The target is dihydrofolate reductase from Pseudonocardiaceae.

Target sequence: MTERKLIANVTLSIDGFSAGPGGDMGWLVEHSVHDQMTTYFAGVWSGADTVLLGRSNYEGFFGFWPSVAADPNGSGRSHDMALWLDQVEKVVFSTTLTEAAWQNARIAKQDLESEVRELKAAAGRDIIVLSSASVIRALLKADLVDELRVHLAPEILGEGLRFFDEGVPASSWKLDGANTMATGSVSLTYRRERGVTS

Starting minibinder: GPGALPDAPAVLARFFLEEGQDMSVDEAVEKVKGKVSKKPLSEKALDVLRDMLRLVKLAYKKNPNSPFFDMLRRNR

Modelled complex:
Amino acid sequence: MTERKLIANVTLSIDGFSAGPGGDMGWLVEHSVHDQMTTYFAGVWSGADTVLLGRSNYEGFFGFWPSVAADPNGSGRSHDMALWLDQVEKVVFSTTLTEAAWQNARIAKQDLESEVRELKAAAGRDIIVLSSASVIRALLKADLVDELRVHLAPEILGEGLRFFDEGVPASSWKLDGANTMATGSVSLTYRRERGVTS
Amino acid sequence: GPGALPDAPAVLARFFLEEGQDMSVDEAVEKVKGKVSKKPLSEKALDVLRDMLRLVKLAYKKNPNSPFFDMLRRNR
Repeated sequence: MTERKLIANVTLSIDGFSAGPGGDMGWLVEHSVHDQMTTYFAGVWSGADTVLLGRSNYEGFFGFWPSVAADPNGSGRSHDMALWLDQVEKVVFSTTLTEAAWQNARIAKQDLESEVRELKAAAGRDIIVLSSASVIRALLKADLVDELRVHLAPEILGEGLRFFDEGVPASSWKLDGANTMATGSVSLTYRRERGVTS
Repeated sequence: GPGALPDAPAVLARFFLEEGQDMSVDEAVEKVKGKVSKKPLSEKALDVLRDMLRLVKLAYKKNPNSPFFDMLRRNR
């Protein structure tokens, strides 16, 4: 039985920041709302049945996406994603939350590494992490990420929140795909190479 | 941090909290479009911004004190 694939998905500046100073994400909006990008991204998340969330992820997502799903006039890719988020299993990593009220959400009862190894060994579709730096870094430290999806925006920020910090160990990746977008962004798919000499 | 919130909705929600609460959606789009792009946005992109701003207003009306909005207030 082949293990389930764990996908980490992030939008970065050319120089590797996920946000500018003060958490500024204005620079990525044009690229993230373009229909070419939202269609491409739907191809990624629609293959997953499980989302991994940190506490702040969970609270932010739960504070917004259910109202999108409940919109009686809802249509388009944001509405589709909201419906998908409402239905998928959401595994929340937190030592401070005691309950997760969002439909099909649960708080992990094991540490991140043990929980994810158990998920990967079970039957199911892809597991995805959406943009959470702390969760993705922890998964990289444990060598649990199988596919890295980097949406590279045509921006140099020079400062801000560096996504791959000093705590992330070196690792090697094979390019599986690159898709150029009309806004000038590039969506890169990297597959983890394990067991090769580095 | 940015990994905790949806990206485009968070940007638009911060604008809404700071400046846009008394604006129509169309007025808000006109004000925010220059903040999120140096180039003219296509009509399709503007329609997505309109829809997202409408959804931010809807979420705010439903719960102005949700963790989504609380996080944005704390990070000002």

Nothing here comes from an experiment: every structure and every effect on binding is a prediction.

## Variant 1: A4->M/R54->H/L55->Y

In the binder's first helix, A4 rests against target S56 and N57; in its third, R54 forms a salt bridge with target D71, and L55 touches target V68 and D71. Predicted binding is reduced. The binder shifts, with M4 meeting target M37, F41 and H151, and Y55 adding target F64 and a hydrogen bond to D71. H54 has no steady partner, so the lost salt bridge may outweigh these gains, though the edits cannot be separated.

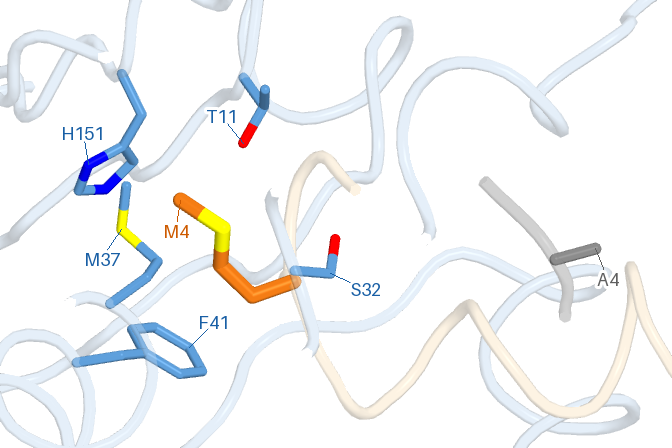
A4->M near target M37, F41 and H151, with the old binder laid onto the new pose (old side chain gray, new orange, target residues blue). Throughout, dashed lines are the polar contacts of just the one model drawn; the description keeps to bonds found in a majority of the models.

## Variant 2: M71->Q

Binder M71, in the fourth helix, lies against target S56 and E59. Glutamine leaves predicted binding essentially unchanged and is not kept. In a shifted pose, Q71 hydrogen-bonds to the backbone of target S56, perhaps an even trade for the methionine's packing.

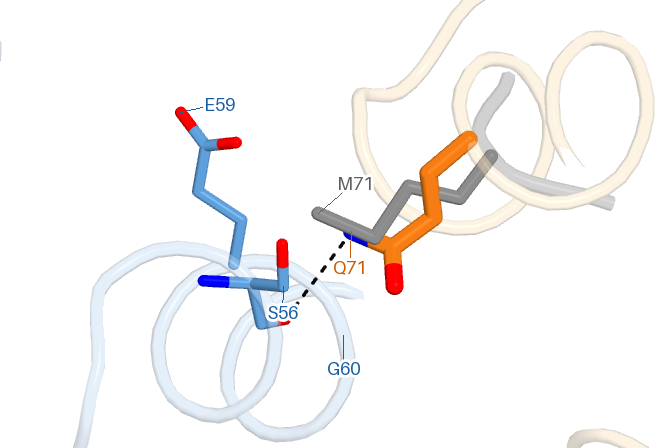
M71->Q beside target S56, E59 and G60.

## Variant 3: P2->L

P2, in the binder's opening loop, nestles against target A19, G23 and M25. By the model, this variant is much less likely to bind. L2 retains only M25, and the binder moves. Proline restricts the backbone, so leucine may leave this loop less well organized.

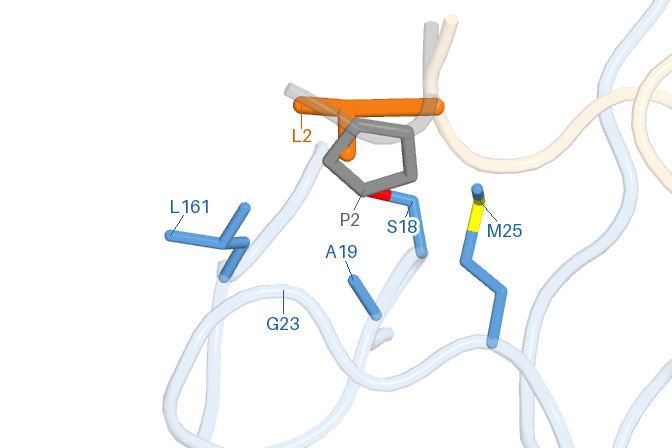
P2->L with target A19, G23 and M25.

## Variant 4: D7->H/R14->V/V36->E

Binder D7 contacts target L28, R14 grazes target G22, and V36, in the second helix, sits against target V29. Predicted binding is sharply reduced. The model cannot place the binder reliably, so there are no new contacts to interpret. A charge beside the target's nonpolar V29 is one suspect.

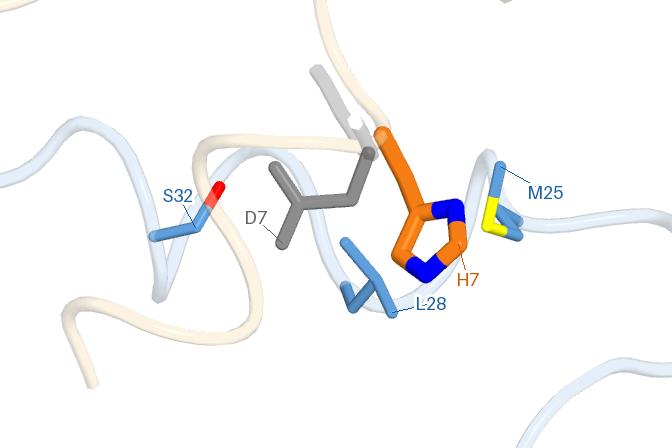
D7->H near target M25, L28 and S32, with the variant laid onto the earlier pose.

## Variant 5: F68->W

The ring of binder F68 covers G60, G63 and F64 on a target helix. With tryptophan, the design is about as likely to bind, by the model, and phenylalanine stays. The pose shifts, but W68 covers the same residues. The glycines probably leave a flat surface that accepts either ring.

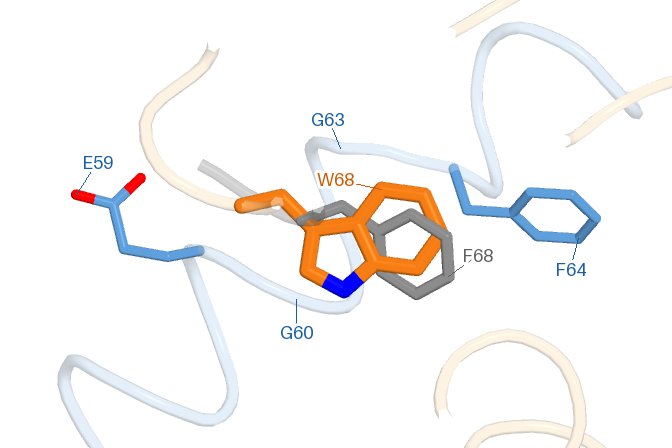
F68->W over target G60, G63 and F64.

## Variant 6: V36->N

Binder V36, the neighbor of target V29, now changes alone. The result is a large reduction in predicted binding. N36 merely brushes target E30, and the binder is displaced. A polar amide is likely a poor substitute in a hydrophobic contact between two valines.

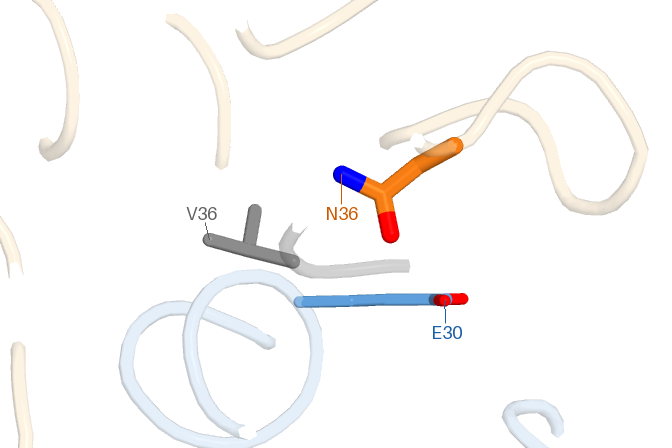
V36->N near target E30, with the old binder laid onto the new pose.

## Variant 7: V11->M/K39->V/R54->T

Binder V11 fits against target M25, G26 and V29, while binder K39 and R54 form salt bridges with target E30 and D71, respectively. Together the edits greatly reduce predicted binding. In the altered pose, M11 lies against target M25, L28 and V29, but V39 makes only glancing contact and T54 holds nothing steadily. Losing both salt bridges is a plausible cause, although the longer methionine could contribute.

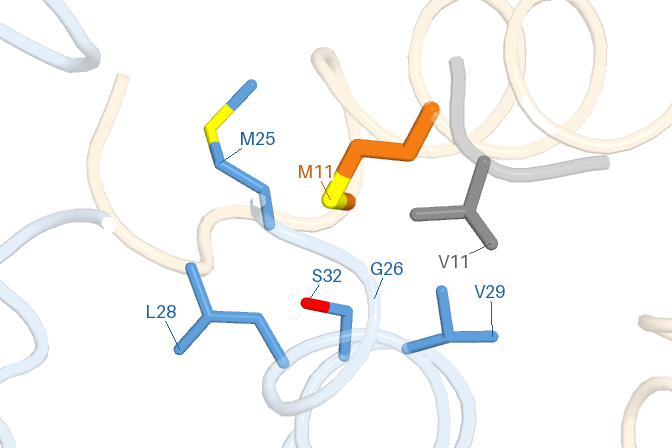
V11->M among target M25, G26, L28 and V29.

## Variant 8: R54->E

This edit reverses the charge of binder R54, the partner of target D71. Binding becomes far less likely, by the model. E54 finds no lasting contact and the pose changes, probably because attraction to the aspartate has become repulsion. That strengthens the suspicion that losing R54 hurts variants 1 and 7.

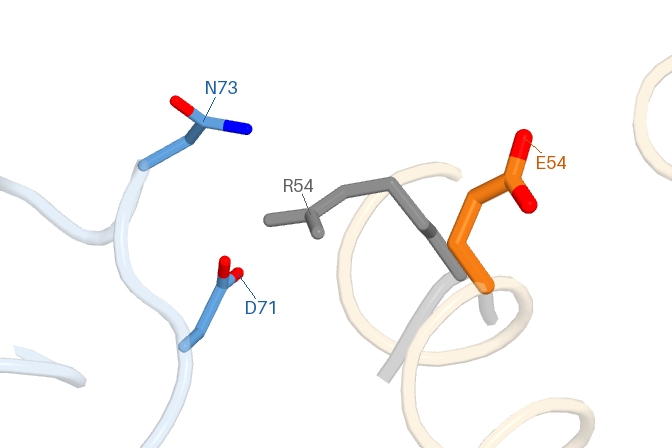
R54->E with target D71 and N73.

## Variant 9: A59->V

A59, on the binder's third helix, scarcely reaches target F64 and S67. Predicted binding is improved, and this becomes the best design so far. V59 sits snugly against both residues, apparently filling a small gap without displacing the binder. Binder L58 also gains target S67, and binder S66 hydrogen-bonds to the backbone of target G63, although binder L55 loses target D71.

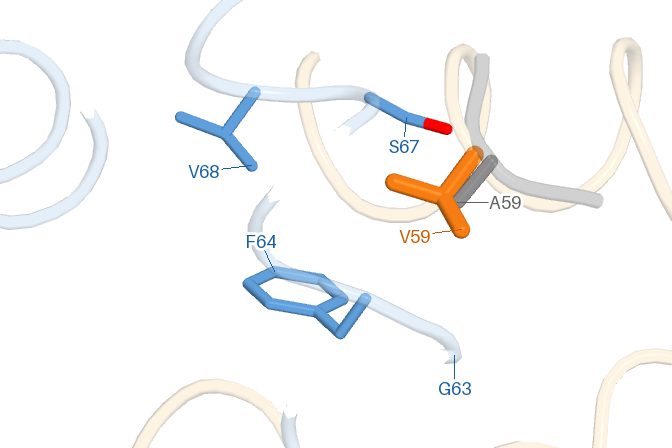
A59->V facing target F64 and S67.

## Variant 10: G3->L/A10->M/V48->Y

With V59 carried forward, binder G3 skims target L130 and S131, A10 lightly touches target M25, and V48 leans on target V33. The model makes this combination much less likely to bind. Y48 keeps V33, but L3 and M10 find little to hold, and binder D7 and V11 lose contacts as the pose shifts. The added bulk may unseat the first helix, though no single edit can be blamed.

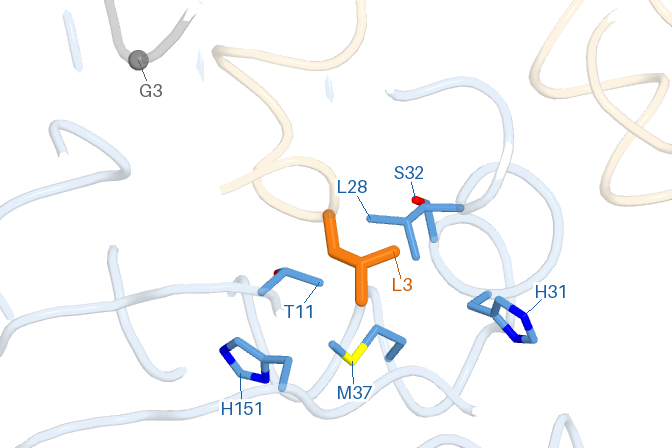
G3->L near target S32 and H151, with the old binder laid onto the new pose.

## Variant 11: L49->D/L55->F/K62->S

Along the binder's third helix, L49 grazes target V29, L55 rests on target V68, and K62 just reaches target S67 and A70. Predicted binding is strongly reduced. Yet D49 makes a backbone hydrogen bond with target V33, and F55 spreads across target V68, D71, G74, S78 and H79; S62 remains peripheral. The accompanying shift may cost more than it gains, since it breaks the hydrogen bond from binder S37 to target E30 and separates binder D7 from target L28.

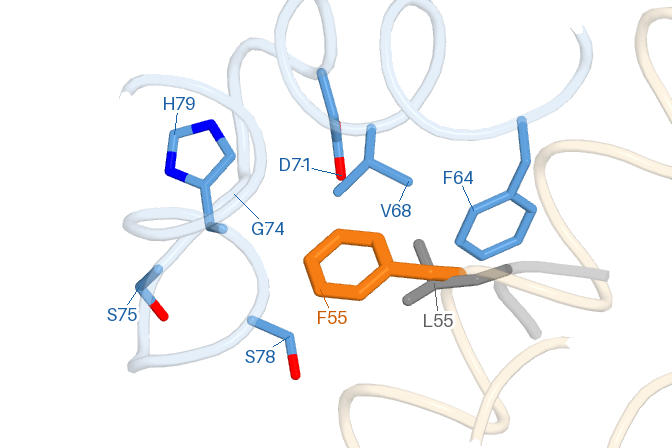
L55->F among target V68, D71, G74, S78 and H79.

## Variant 12: L58->E

Binder L58 lies against target S67 and D71. Glutamate here reduces predicted binding. The binder moves, and E58 has no stable partner. As at position 54, a carboxylate is probably unwelcome so near target D71.

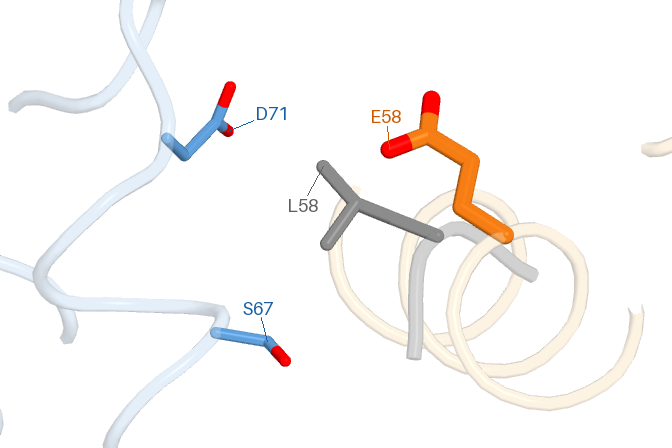
L58->E beside target S67 and D71.

## Variant 13: P9->F/V48->E/P67->A

Binder P9 touches target F64, V48 touches target V33, and P67 touches target E59. This variant is more likely to bind, by the model, so all three edits join V59 in the best design so far. F9 reaches target F64, W65 and S78, E48 keeps target V33 while hydrogen-bonding to S78, and A67 retains target E59. Aromatic packing and the new hydrogen bond are both plausible contributors, but neither is tested alone.

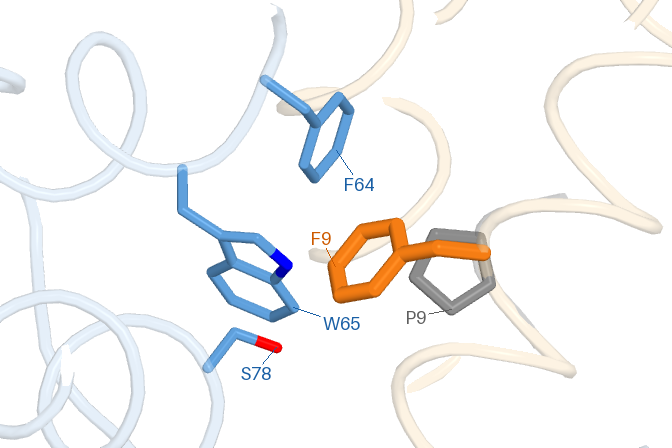
P9->F with target F64, W65 and S78.

## Variant 14: G1->N/G3->I/V59->M

In the updated binder, G1 shares a backbone hydrogen bond with target N9, G3 brushes target N9 and F41, and V59 sits against target F64 and S67. Predicted binding is greatly reduced. No reliable pose emerges, so contacts cannot explain why. The opening loop may need small, flexible residues, or methionine may be too long for position 59.

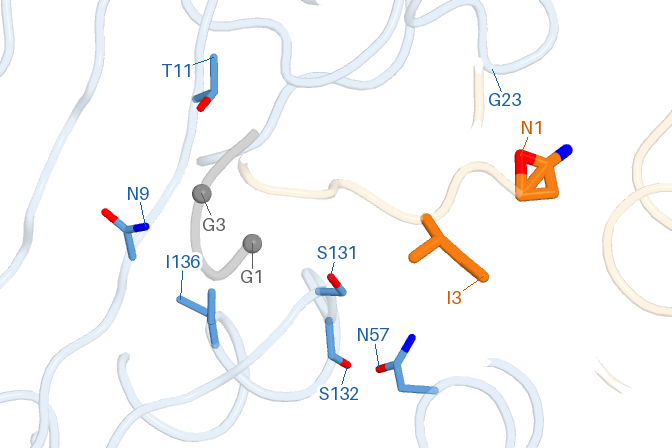
G1->N/G3->I near target N9, T11 and S131, with the variant laid onto the earlier pose.

## Variant 15: F68->L

Binder F68 still spans target G60, G63 and F64. With leucine, the model finds binding less likely. L68 keeps G60 and F64 but loses G63. Since tryptophan is tolerated in variant 5, this surface seems to prefer a broad ring to a smaller, branched side chain.

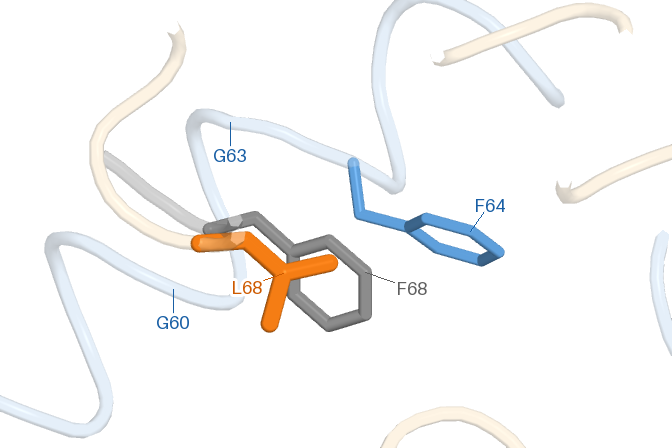
F68->L over target G60, G63 and F64.

## Variant 16: K44->D

Binder K44 forms a salt bridge with target D35. Predicted binding is about unchanged, and the edit is not kept. D44 hardly reaches D35, while binder L49 gains target V33. Either this salt bridge contributes little or the new packing offsets its loss.

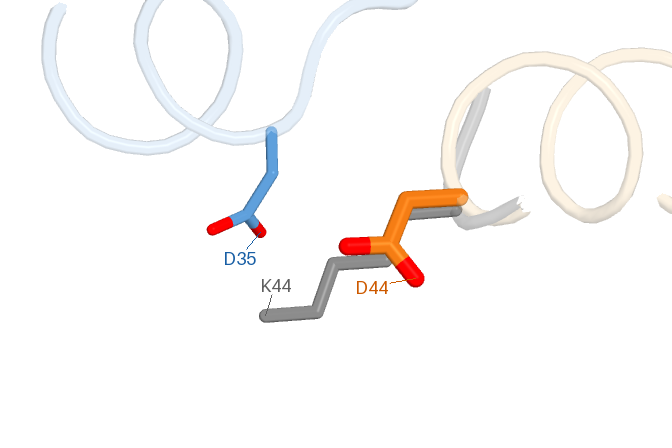
K44->D beside target D35.

## The final design

The best design overall carries P9->F/V48->E/A59->V/P67->A, and its predicted binding is greatly improved over the start, with a confidently modelled interface.

Final sequence: GPGALPDAFAVLARFFLEEGQDMSVDEAVEKVKGKVSKKPLSEKALDELRDMLRLVKLVYKKNPNSAFFDMLRRNR

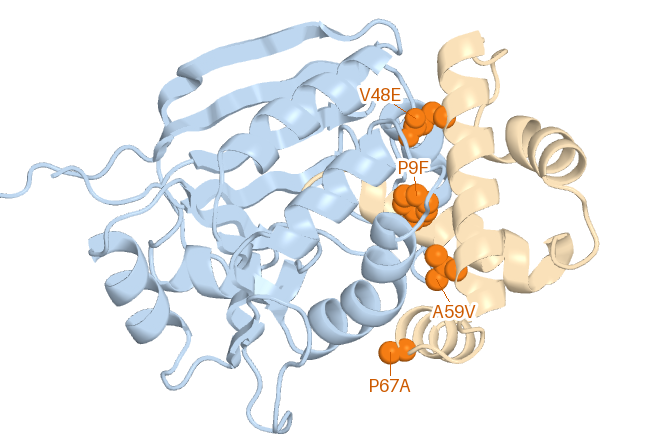
The final complex, with the target pale blue, the binder pale orange and side chains that differ from the start as orange spheres.

## What this target wants

The predictions favor close nonpolar packing around target F64: valine at binder position 59, an aromatic ring at 68 over the target's glycines, and possibly phenylalanine at 9. Binder F9 and E48, which both reach target S78, are supported only as a set with A67. On the target's M25 to V33 stretch, binder V11 and V36 supply hydrophobic contact with V29, and binder S37 hydrogen-bonds to E30.

Charge matters selectively. The model favors arginine at binder position 54 and leucine at 58, both facing target D71, and disfavors glutamate at either, whereas position 44 tolerates charge reversal. The predictions also argue against a polar residue at binder position 36, leucine in place of P2 and, less certainly, bulky residues at 3. Extra contacts from a larger side chain do not ensure better predicted binding, particularly when the rest of the binder shifts.